Student: What is the target, and how does the starting nanobody sit on it?

Target, a PIN domain-containing protein from Streptomycetaceae: MSGGYILDHTAVRALALGRPYMVARVIRSAQTAVPLYVPAVPFAQGLTESVLGEVYERLQDALAAPCFVFRALGEATCWSVAQIAHERATDIATAHAAHLALSTGLPVLTQQPDAYKRVDARIDTEQID

Starting nanobody: QVQLVESGGGLVQAGGSLRLSCAASGFTEVIINTAWYRQAPGKEREWVAAIGPSGGNTRYADSVKGRFTISRDNAKNTVYLQMNSLKPEDTAVYYCNVKTAILEFLFKSYWGQGTQVTVSA

Structure prediction before any mutation:
Amino acid sequence: MSGGYILDHTAVRALALGRPYMVARVIRSAQTAVPLYVPAVPFAQGLTESVLGEVYERLQDALAAPCFVFRALGEATCWSVAQIAHERATDIATAHAAHLALSTGLPVLTQQPDAYKRVDARIDTEQID
Amino acid sequence: QVQLVESGGGLVQAGGSLRLSCAASGFTEVIINTAWYRQAPGKEREWVAAIGPSGGNTRYADSVKGRFTISRDNAKNTVYLQMNSLKPEDTAVYYCNVKTAILEFLFKSYWGQGTQVTVSA
């Protein structure tokens, strides 16, 4: 992977709510073709907070942009996510995003950068509103 | 006044090719996605392919991958769908869809009128 950003569950929720940072990020990534990676567990968790009708439609419209890259949770990744969550006492959405960050070197877009520093100080984060 | 004008539909024999065009004009909002959808009689509208505004990202439905190519010419503000190795199952009305973003209102979706593609056995 030659670049991109990872969305955690807080970034998914912020986008669903139309928060300015995430909307601007989508616009820039659509224009520049920079990938926005959406891991499965953060995606699902962010959706549970965003299922109101109008909000859901906005999220669907945003995610139609081809710069978004969904990252499924396969069996091998489940082992890694469980290990991170157990060893660092963190939730599985944070662990899934952290797993992807460690495997790719890409930064995590998050409202909670300290959560990732506690997982591994090597994880780059970009704080969102 | 936003306009999406589709063209290039028609009747073609199986195994043949067609190129659809979607010419966009009047957009003042930032385009984030242009896509083709299709709807066969008695079926739900299905997504076919999508392209980003730079042309650097493309995505295809499994049913058309390897046969269809989406592309864009930004000088003409036109997106194309090259359809090769056409099958009778590709018979449908093909619709162009553009999604835009603005910071205060987030995202909007615009549809063309559709162009008929008919593939004869």
């Amino acid at each position: 992977m030659s670049g991109g950003y990872i969305l955690d569950h807080t970034a998914v929720r912020a986008l669903a709510l139309g928060r300015p940072y995430m909307v601007a990020r989508v616009i820039r990534s659509a224009q520049t073709a920079v990938p926005l990676y959406v891991p499965a567990v953060p995606f699902a968790q962010g959706l549970t907070e965003s299922v109101l009708g109008e909000v859901y439609e906005r999220l669907q419209d945003a995610l139609a942009a081809p710069c978004f890259v969904f990252r499924a949770l396969g069996e091998a990744t489940c082992w890694s996510v469980a290990q991170i969550a157990h060893e660092r006492a963190t939730d599985i959405a944070t662990a899934h995003a952290a797993h992807l960050a460690l495997s790719t070197g890409l930064p995590v877009l998050t409202q909670q950068p300290d959560a990732y520093k506690r997982v591994d100080a090597r994880i780059d984060t970009e704080q969102i509103d | 006044q936003v306009q999406l004008v589709e063209s290039g539909g028609g009747l073609v024999q199986a195994g043949g090719s067609l190129r659809l065009s979607c010419a966009a004009s009047g957009f003042t909002e930032v385009i984030i996605n242009t896509a083709w959808y299709r709807q066969a009689p008695g079926k739900e509208r299905e997504w076919v392919a999508a392209i980003g505004p730079s042309g650097g990202n493309t995505r295809y439905a499994d049913s058309v991958k390897g046969r269809f190519t989406i592309s864009r010419d930004n000088a003409k503000n036109t997106v194309y769908l090259q359809m090769n190795s056409l099958k009778p199952e590709d018979t449908a009305v093909y619709y162009c869809n553009v999604k835009t973003a603005i910071l205060e209102f987030l995202f909007k979706s615009y549809w063309g009128q559709g162009t008929q593609v008919t593939v004869s056995a």

Tutor: The structures and binding effects here are all predicted, not measured. Numbering is sequential along each chain. The binder's Val30 and Ile32 in CDR1 and Ala101, Leu103 and Phe107 in CDR3 cover a helical target surface from Val23 to Gln31. In CDR2, Asn57 and Arg59 rest against target Pro66, while CDR3's Lys99 forms a salt bridge with target Asp61. This design is our template until a step betters it.

Student: Is it an upgrade to put valine in place of the binder's Asn33, tyrosine in place of Arg59 and tyrosine in place of Phe107?

Tutor: No, it's a large predicted downgrade, with no reliable pose. Asn33 and Arg59 hydrogen-bond to the target backbone, and Phe107 lies among target Leu15, Val23, Val26 and Ala62. Any of the swaps could be responsible.

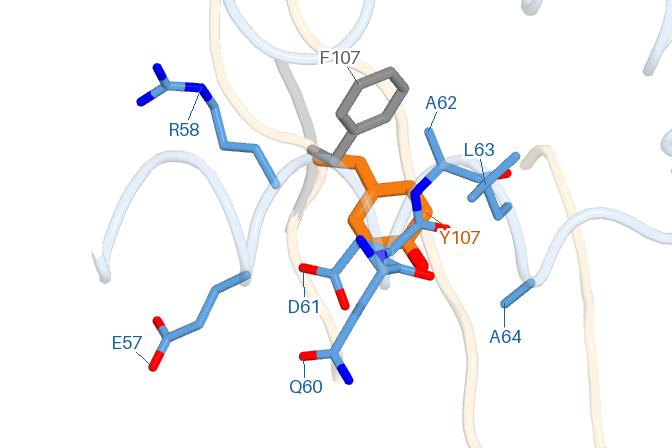
Tyrosine (orange) in place of Phe107 (gray), overlaid on the template's pose near target Arg58, Asp61 and Ala62 (blue). Throughout, dashed lines are the polar contacts of just the one model drawn; the text follows the consensus of the predictions, so the two can differ.

Student: What would you anticipate from threonine in place of Ile51, tyrosine in place of Asn57 and phenylalanine in place of Leu103?

Tutor: A steep decline in predicted binding. Ile51 only grazes the target, but Asn57 meets target Ala33, Pro66 and Cys67, and Leu103 meets target Val23 and Ala24. The variant can't be placed confidently, perhaps because of the added bulk.

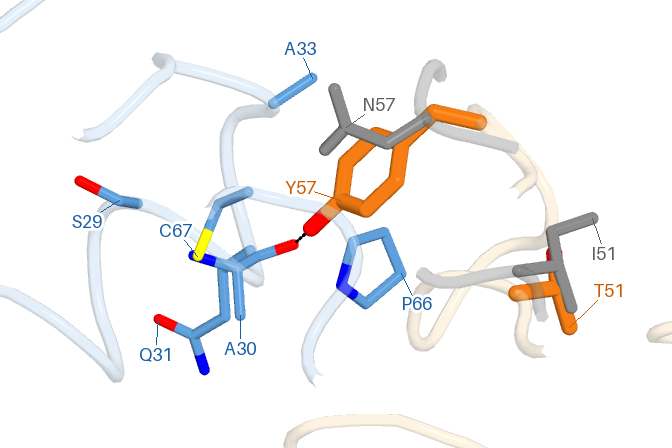
Tyrosine in place of Asn57 and threonine in place of Ile51, near target Ala33 and Pro66.

Student: Does glycine in place of Ser54 make a stronger binder?

Tutor: No, it's predicted to be weaker, with an uncertain pose. Ser54 only brushes target Ala30 through Ala33, so contacts explain little. Glycine may loosen the loop.

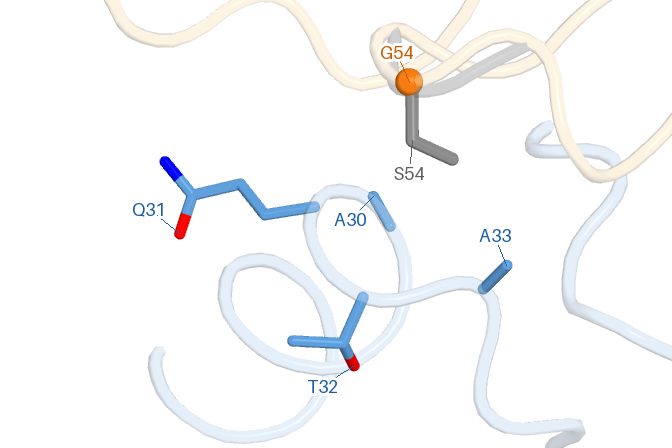
Glycine in place of Ser54, beside target Ala30 through Ala33.

Student: Is alanine in place of Asn33 an upgrade?

Tutor: Yes, a predicted upgrade, and it becomes the template. Alanine keeps contact with target Ala65, giving up Pro66 and a hydrogen bond to Ala64's backbone. Binder Lys99 also leaves Ala64, but binder Ala50 reaches target Pro66 and binder Ser109 hydrogen-bonds to target Asp61. A small nonpolar group may settle better on this patch.

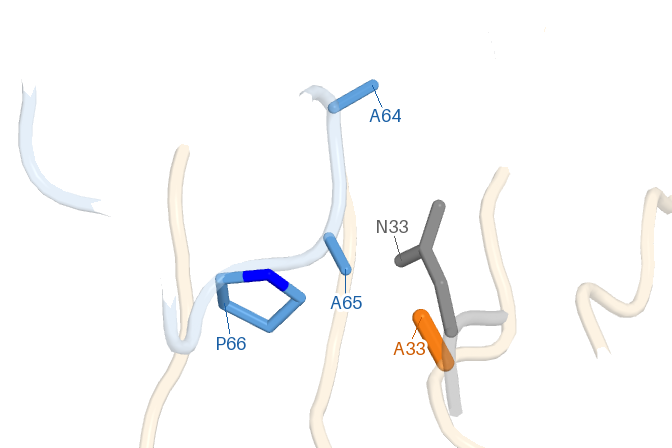
Alanine in place of Asn33, facing target Ala64, Ala65 and Pro66.

Student: What should I expect from asparagine in place of Ile32?

Tutor: A sharp predicted decline, with no dependable pose. Isoleucine sits against target Val26, Ile27 and Ala30, where a polar amide would probably shed water without finding partners.

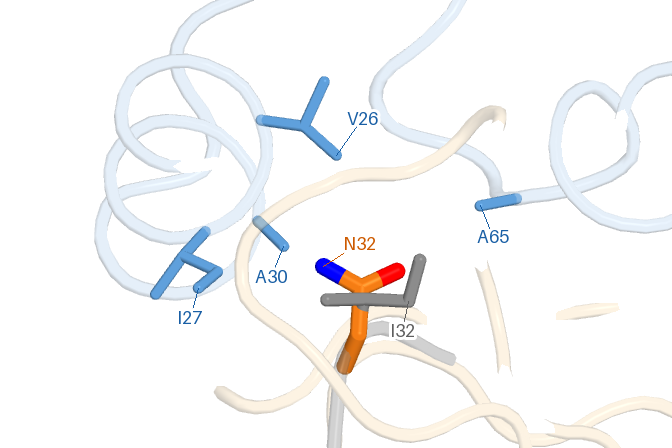
Asparagine in place of Ile32, overlaid on the template's pose near target Val26, Ile27 and Ala30.

Student: Is the variant with arginine in place of Gly56 stronger?

Tutor: Yes, it's modelled as stronger and becomes the template. Glycine hardly reaches target Ala33. Arginine lies against it and hydrogen-bonds to the backbone of target Thr32, so its length and polar tip both seem useful.

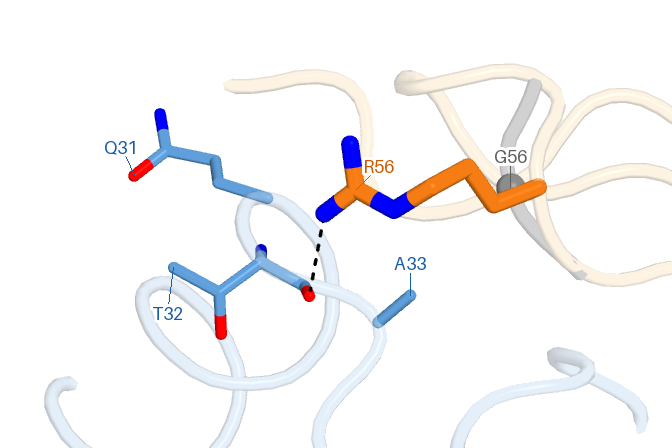
Arginine in place of Gly56, near target Gln31, Thr32 and Ala33.

Student: Is aspartate in place of Asn57 an upgrade?

Tutor: No, it's a predicted sideways move, so the template stays. Aspartate keeps target Pro66 and adds target Ala33 and a hydrogen bond to Cys67's backbone. Binder Ala50 and Ser109 lose their contacts, which may cancel the gain.

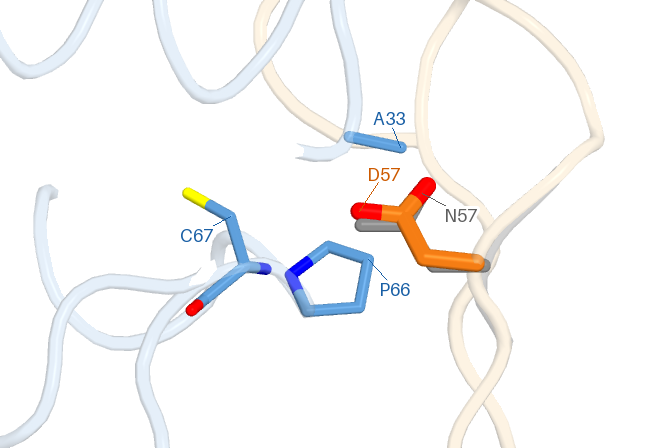
Aspartate in place of Asn57, near target Ala33, Pro66 and Cys67.

Student: What would leucine in place of Ile32 bring?

Tutor: A decline in computed binding. Leucine keeps target Ala30 but trades Val26 for Ile27, while binder Leu103 loses target Val23 and binder Ser109 loses its hydrogen bond. Shape apparently matters alongside hydrophobicity.

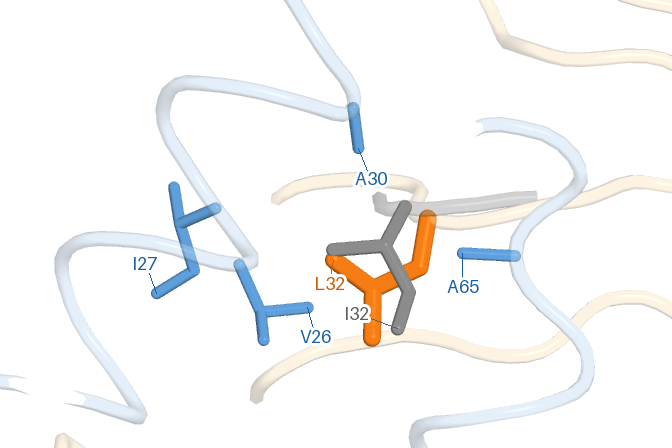
Leucine in place of Ile32, near target Val26, Ile27 and Ala30.

Student: Does valine in place of Arg56 strengthen binding?

Tutor: No, it's expected to weaken it. Valine still touches target Ala33, but its side chain cannot hydrogen-bond to target Thr32, which suggests that bond matters. Binder Ser109's bond goes too.

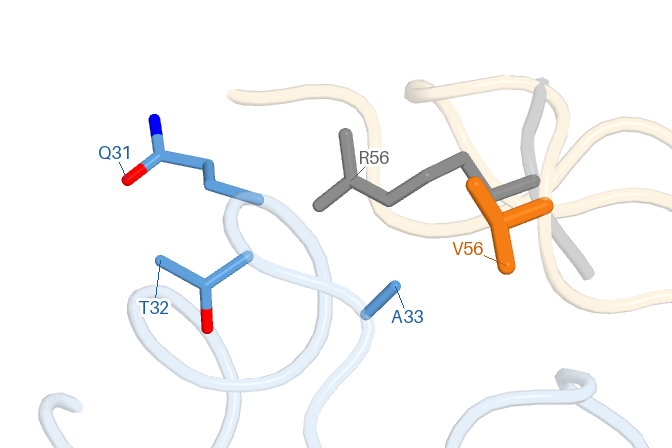
Valine in place of Arg56, beside target Thr32 and Ala33.

Student: Is leucine in place of Gly52 an upgrade?

Tutor: No, it's a major downgrade in the predictions. Glycine skims target Pro66, whereas leucine contacts target Ala30, Ala33, Pro66 and Cys67, and binder Glu104 gains a backbone hydrogen bond with target Gly18. Yet binder Asn57 loses Pro66. Leucine may crowd or strain the loop.

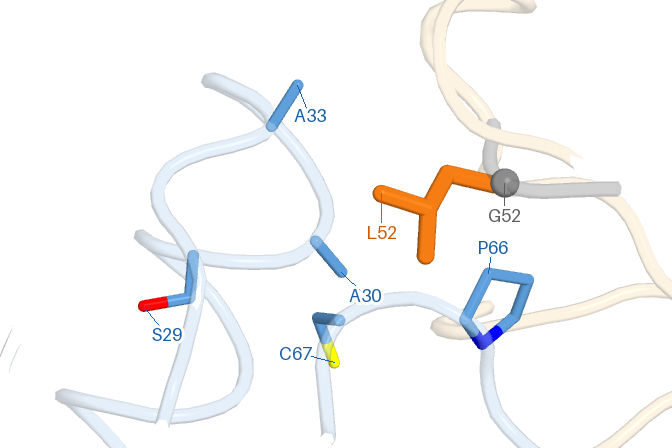
Leucine in place of Gly52, among target Ala30, Ala33, Pro66 and Cys67.

Student: What do you anticipate with leucine in place of Ile32, phenylalanine in place of the binder's Ala33 and glycine in place of Arg56?

Tutor: A predicted decline. The pose shifts, with leucine moving to target Ile27 and Gln31 and phenylalanine spreading over target Ala64 through Pro66. Glycine forfeits arginine's contacts. Leucine and glycine each fare worse in single comparisons, so phenylalanine's own effect is unclear.

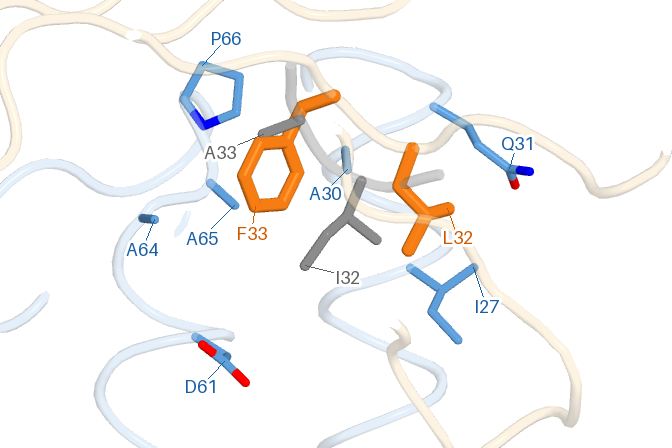
Leucine in place of Ile32 and phenylalanine in place of binder Ala33, near target Ile27, Gln31 and Ala65.

Student: Does asparagine in place of Pro53 give a stronger binder?

Tutor: No, it's predicted to be far weaker. Both residues touch target Ala30, and binder Ser54 even gains a backbone hydrogen bond there. Contacts don't explain this; proline's rigidity may shape the loop.

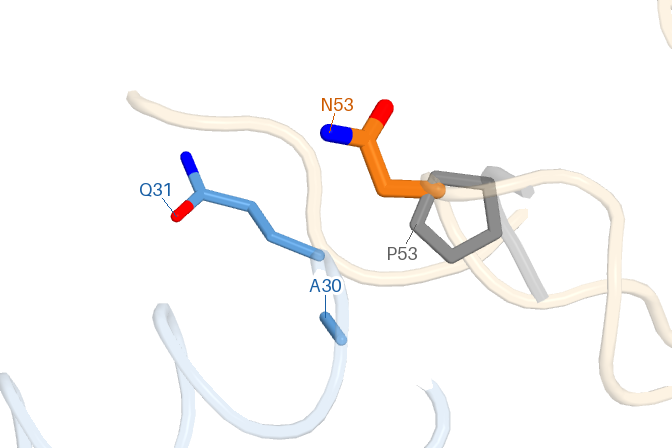
Asparagine in place of Pro53, beside target Ala30 and Gln31.

Student: Is it an upgrade to combine alanine in place of Gly52, leucine in place of Pro53 and lysine in place of Ser109?

Tutor: No, it's a severe computed downgrade. Contacts at 52 and 53 change little. Lysine replaces serine's hydrogen bond with salt bridges to target Glu57 and Asp61, but binder Lys99 loses its own bridge. Competing lysines or an altered CDR2 could be at fault.

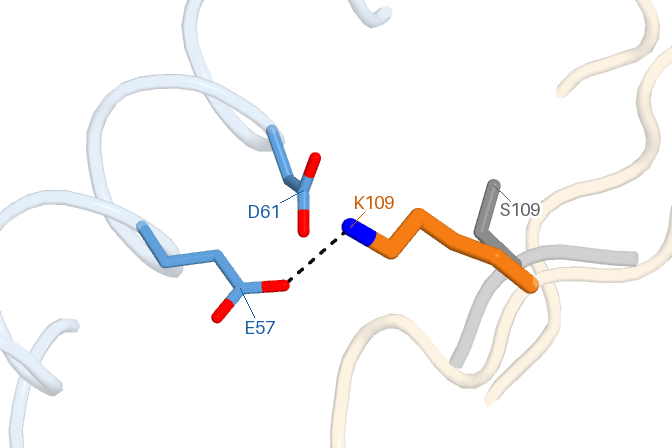
Lysine in place of Ser109, near target Glu57 and Asp61.

Student: What would follow from phenylalanine in place of Ala50?

Tutor: A large predicted decline, with no trustworthy pose. Alanine fits against target Pro66, probably leaving too little room for a ring.

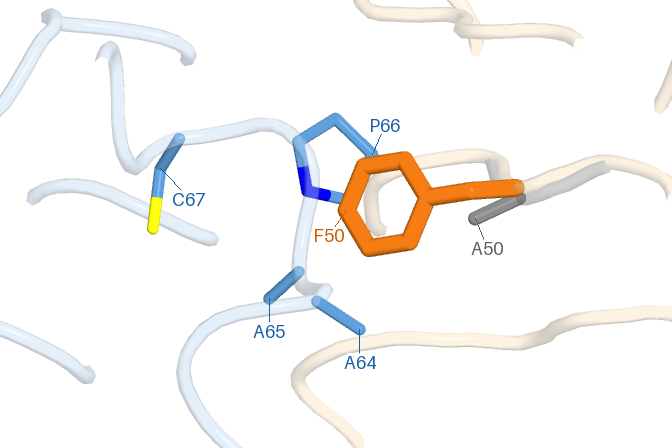
Phenylalanine in place of Ala50, overlaid on the template's pose near target Ala64 through Cys67.

Student: Is binding stronger with aspartate in place of Arg59?

Tutor: No, it's modelled as much weaker. Arginine lies along target Pro66 and hydrogen-bonds to the backbone of target Phe68. Aspartate holds no lasting contact, presumably being too short and unable to donate that bond.

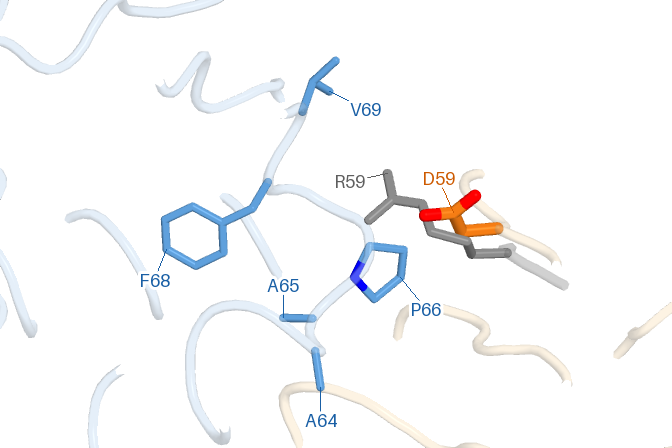
Aspartate in place of Arg59, near target Pro66 and Phe68.

Student: Is phenylalanine in place of Asn57 an upgrade?

Tutor: No, a big downgrade is predicted. Asparagine touches target Pro66, and the ring adds target Ala33, Val34, Pro35 and Cys67. The extra contact doesn't account for the loss, though this position may need something small and polar.

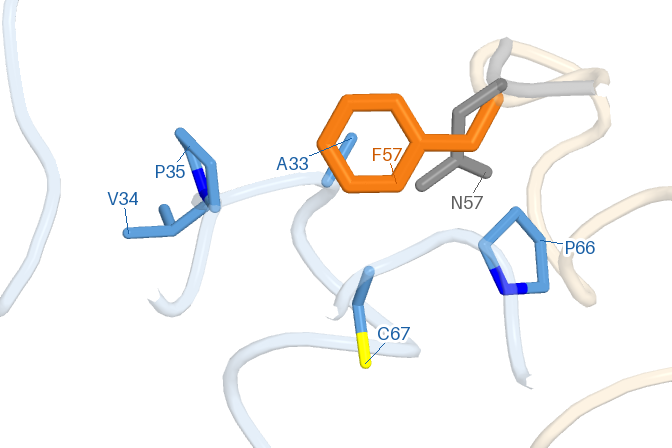
Phenylalanine in place of Asn57, near target Ala33, Val34, Pro35 and Pro66.

Student: And what do you expect from valine in place of Asn57?

Tutor: A predicted decline, milder than with phenylalanine. Valine keeps target Pro66 and adds target Ala33. Since it is about asparagine's size, lost polarity or its branching is the likelier cost.

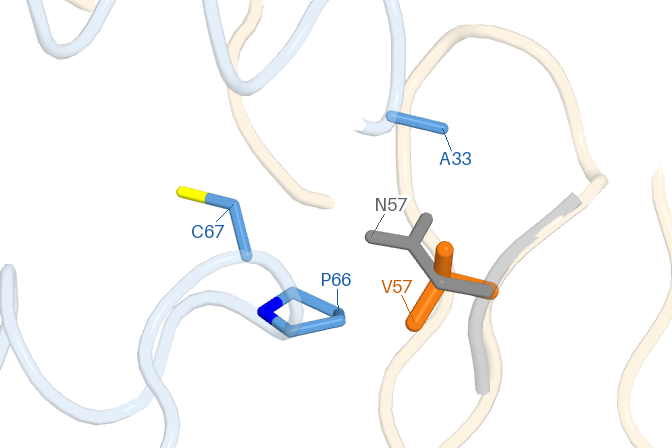
Valine in place of Asn57, near target Ala33, Pro66 and Cys67.

Student: Is the binder stronger with aspartate in place of Asn57, serine in place of Ile102 and arginine in place of Glu104?

Tutor: Yes, it's predicted to be far stronger, and all three are kept. Aspartate adds target Ala33, position 102 still only grazes the target, and 104 has no stable contact before or after. Binder Val30 gains target Gln31 and binder Lys99 hydrogen-bonds to target Asp61's backbone, while binder Ala50 loses target Pro66. Aspartate alone makes little difference, so the CDR3 swaps probably contribute, perhaps through loop shape or charge, but their roles can't be separated.

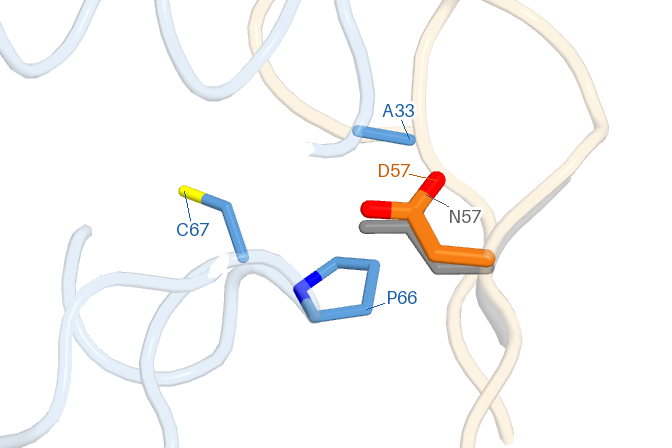
Aspartate in place of Asn57, beside target Ala33, Pro66 and Cys67.

Student: Which design is best overall?

Tutor: That one, carrying Ala33, Arg56, Asp57, Ser102 and Arg104. It has a confidently modelled interface and is predicted to bind far better than the start.

Its sequence: QVQLVESGGGLVQAGGSLRLSCAASGFTEVIIATAWYRQAPGKEREWVAAIGPSGRDTRYADSVKGRFTISRDNAKNTVYLQMNSLKPEDTAVYYCNVKTASLRFLFKSYWGQGTQVTVSA

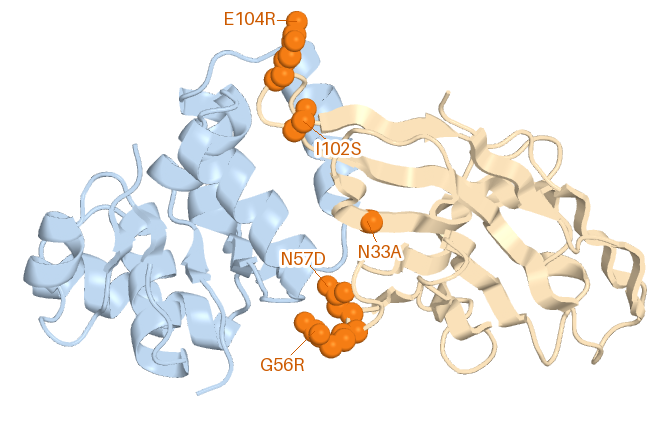
The final complex, with the target pale blue, the binder pale orange and side chains that differ from the start as orange spheres.

Student: So what does this target want from a binder?

Tutor: The predictions favor nonpolar cover for its helical surface, from binder Val30, Ile32, Ala101, Leu103 and Phe107. Around that, they favor long, basic hydrogen-bond donors: Arg56 at target Thr32, Arg59 along target Pro66, and Lys99 at target Asp61. On the binder they also prefer alanine at 33 and 50, an intact Gly52, Pro53 and Ser54, and a small polar residue at 57, best as aspartate together with Ser102 and Arg104. They disfavor asparagine or leucine at 32, bulk at 50, 52 or 57, and an acid at 59. Extra contacts alone don't ensure better predicted binding.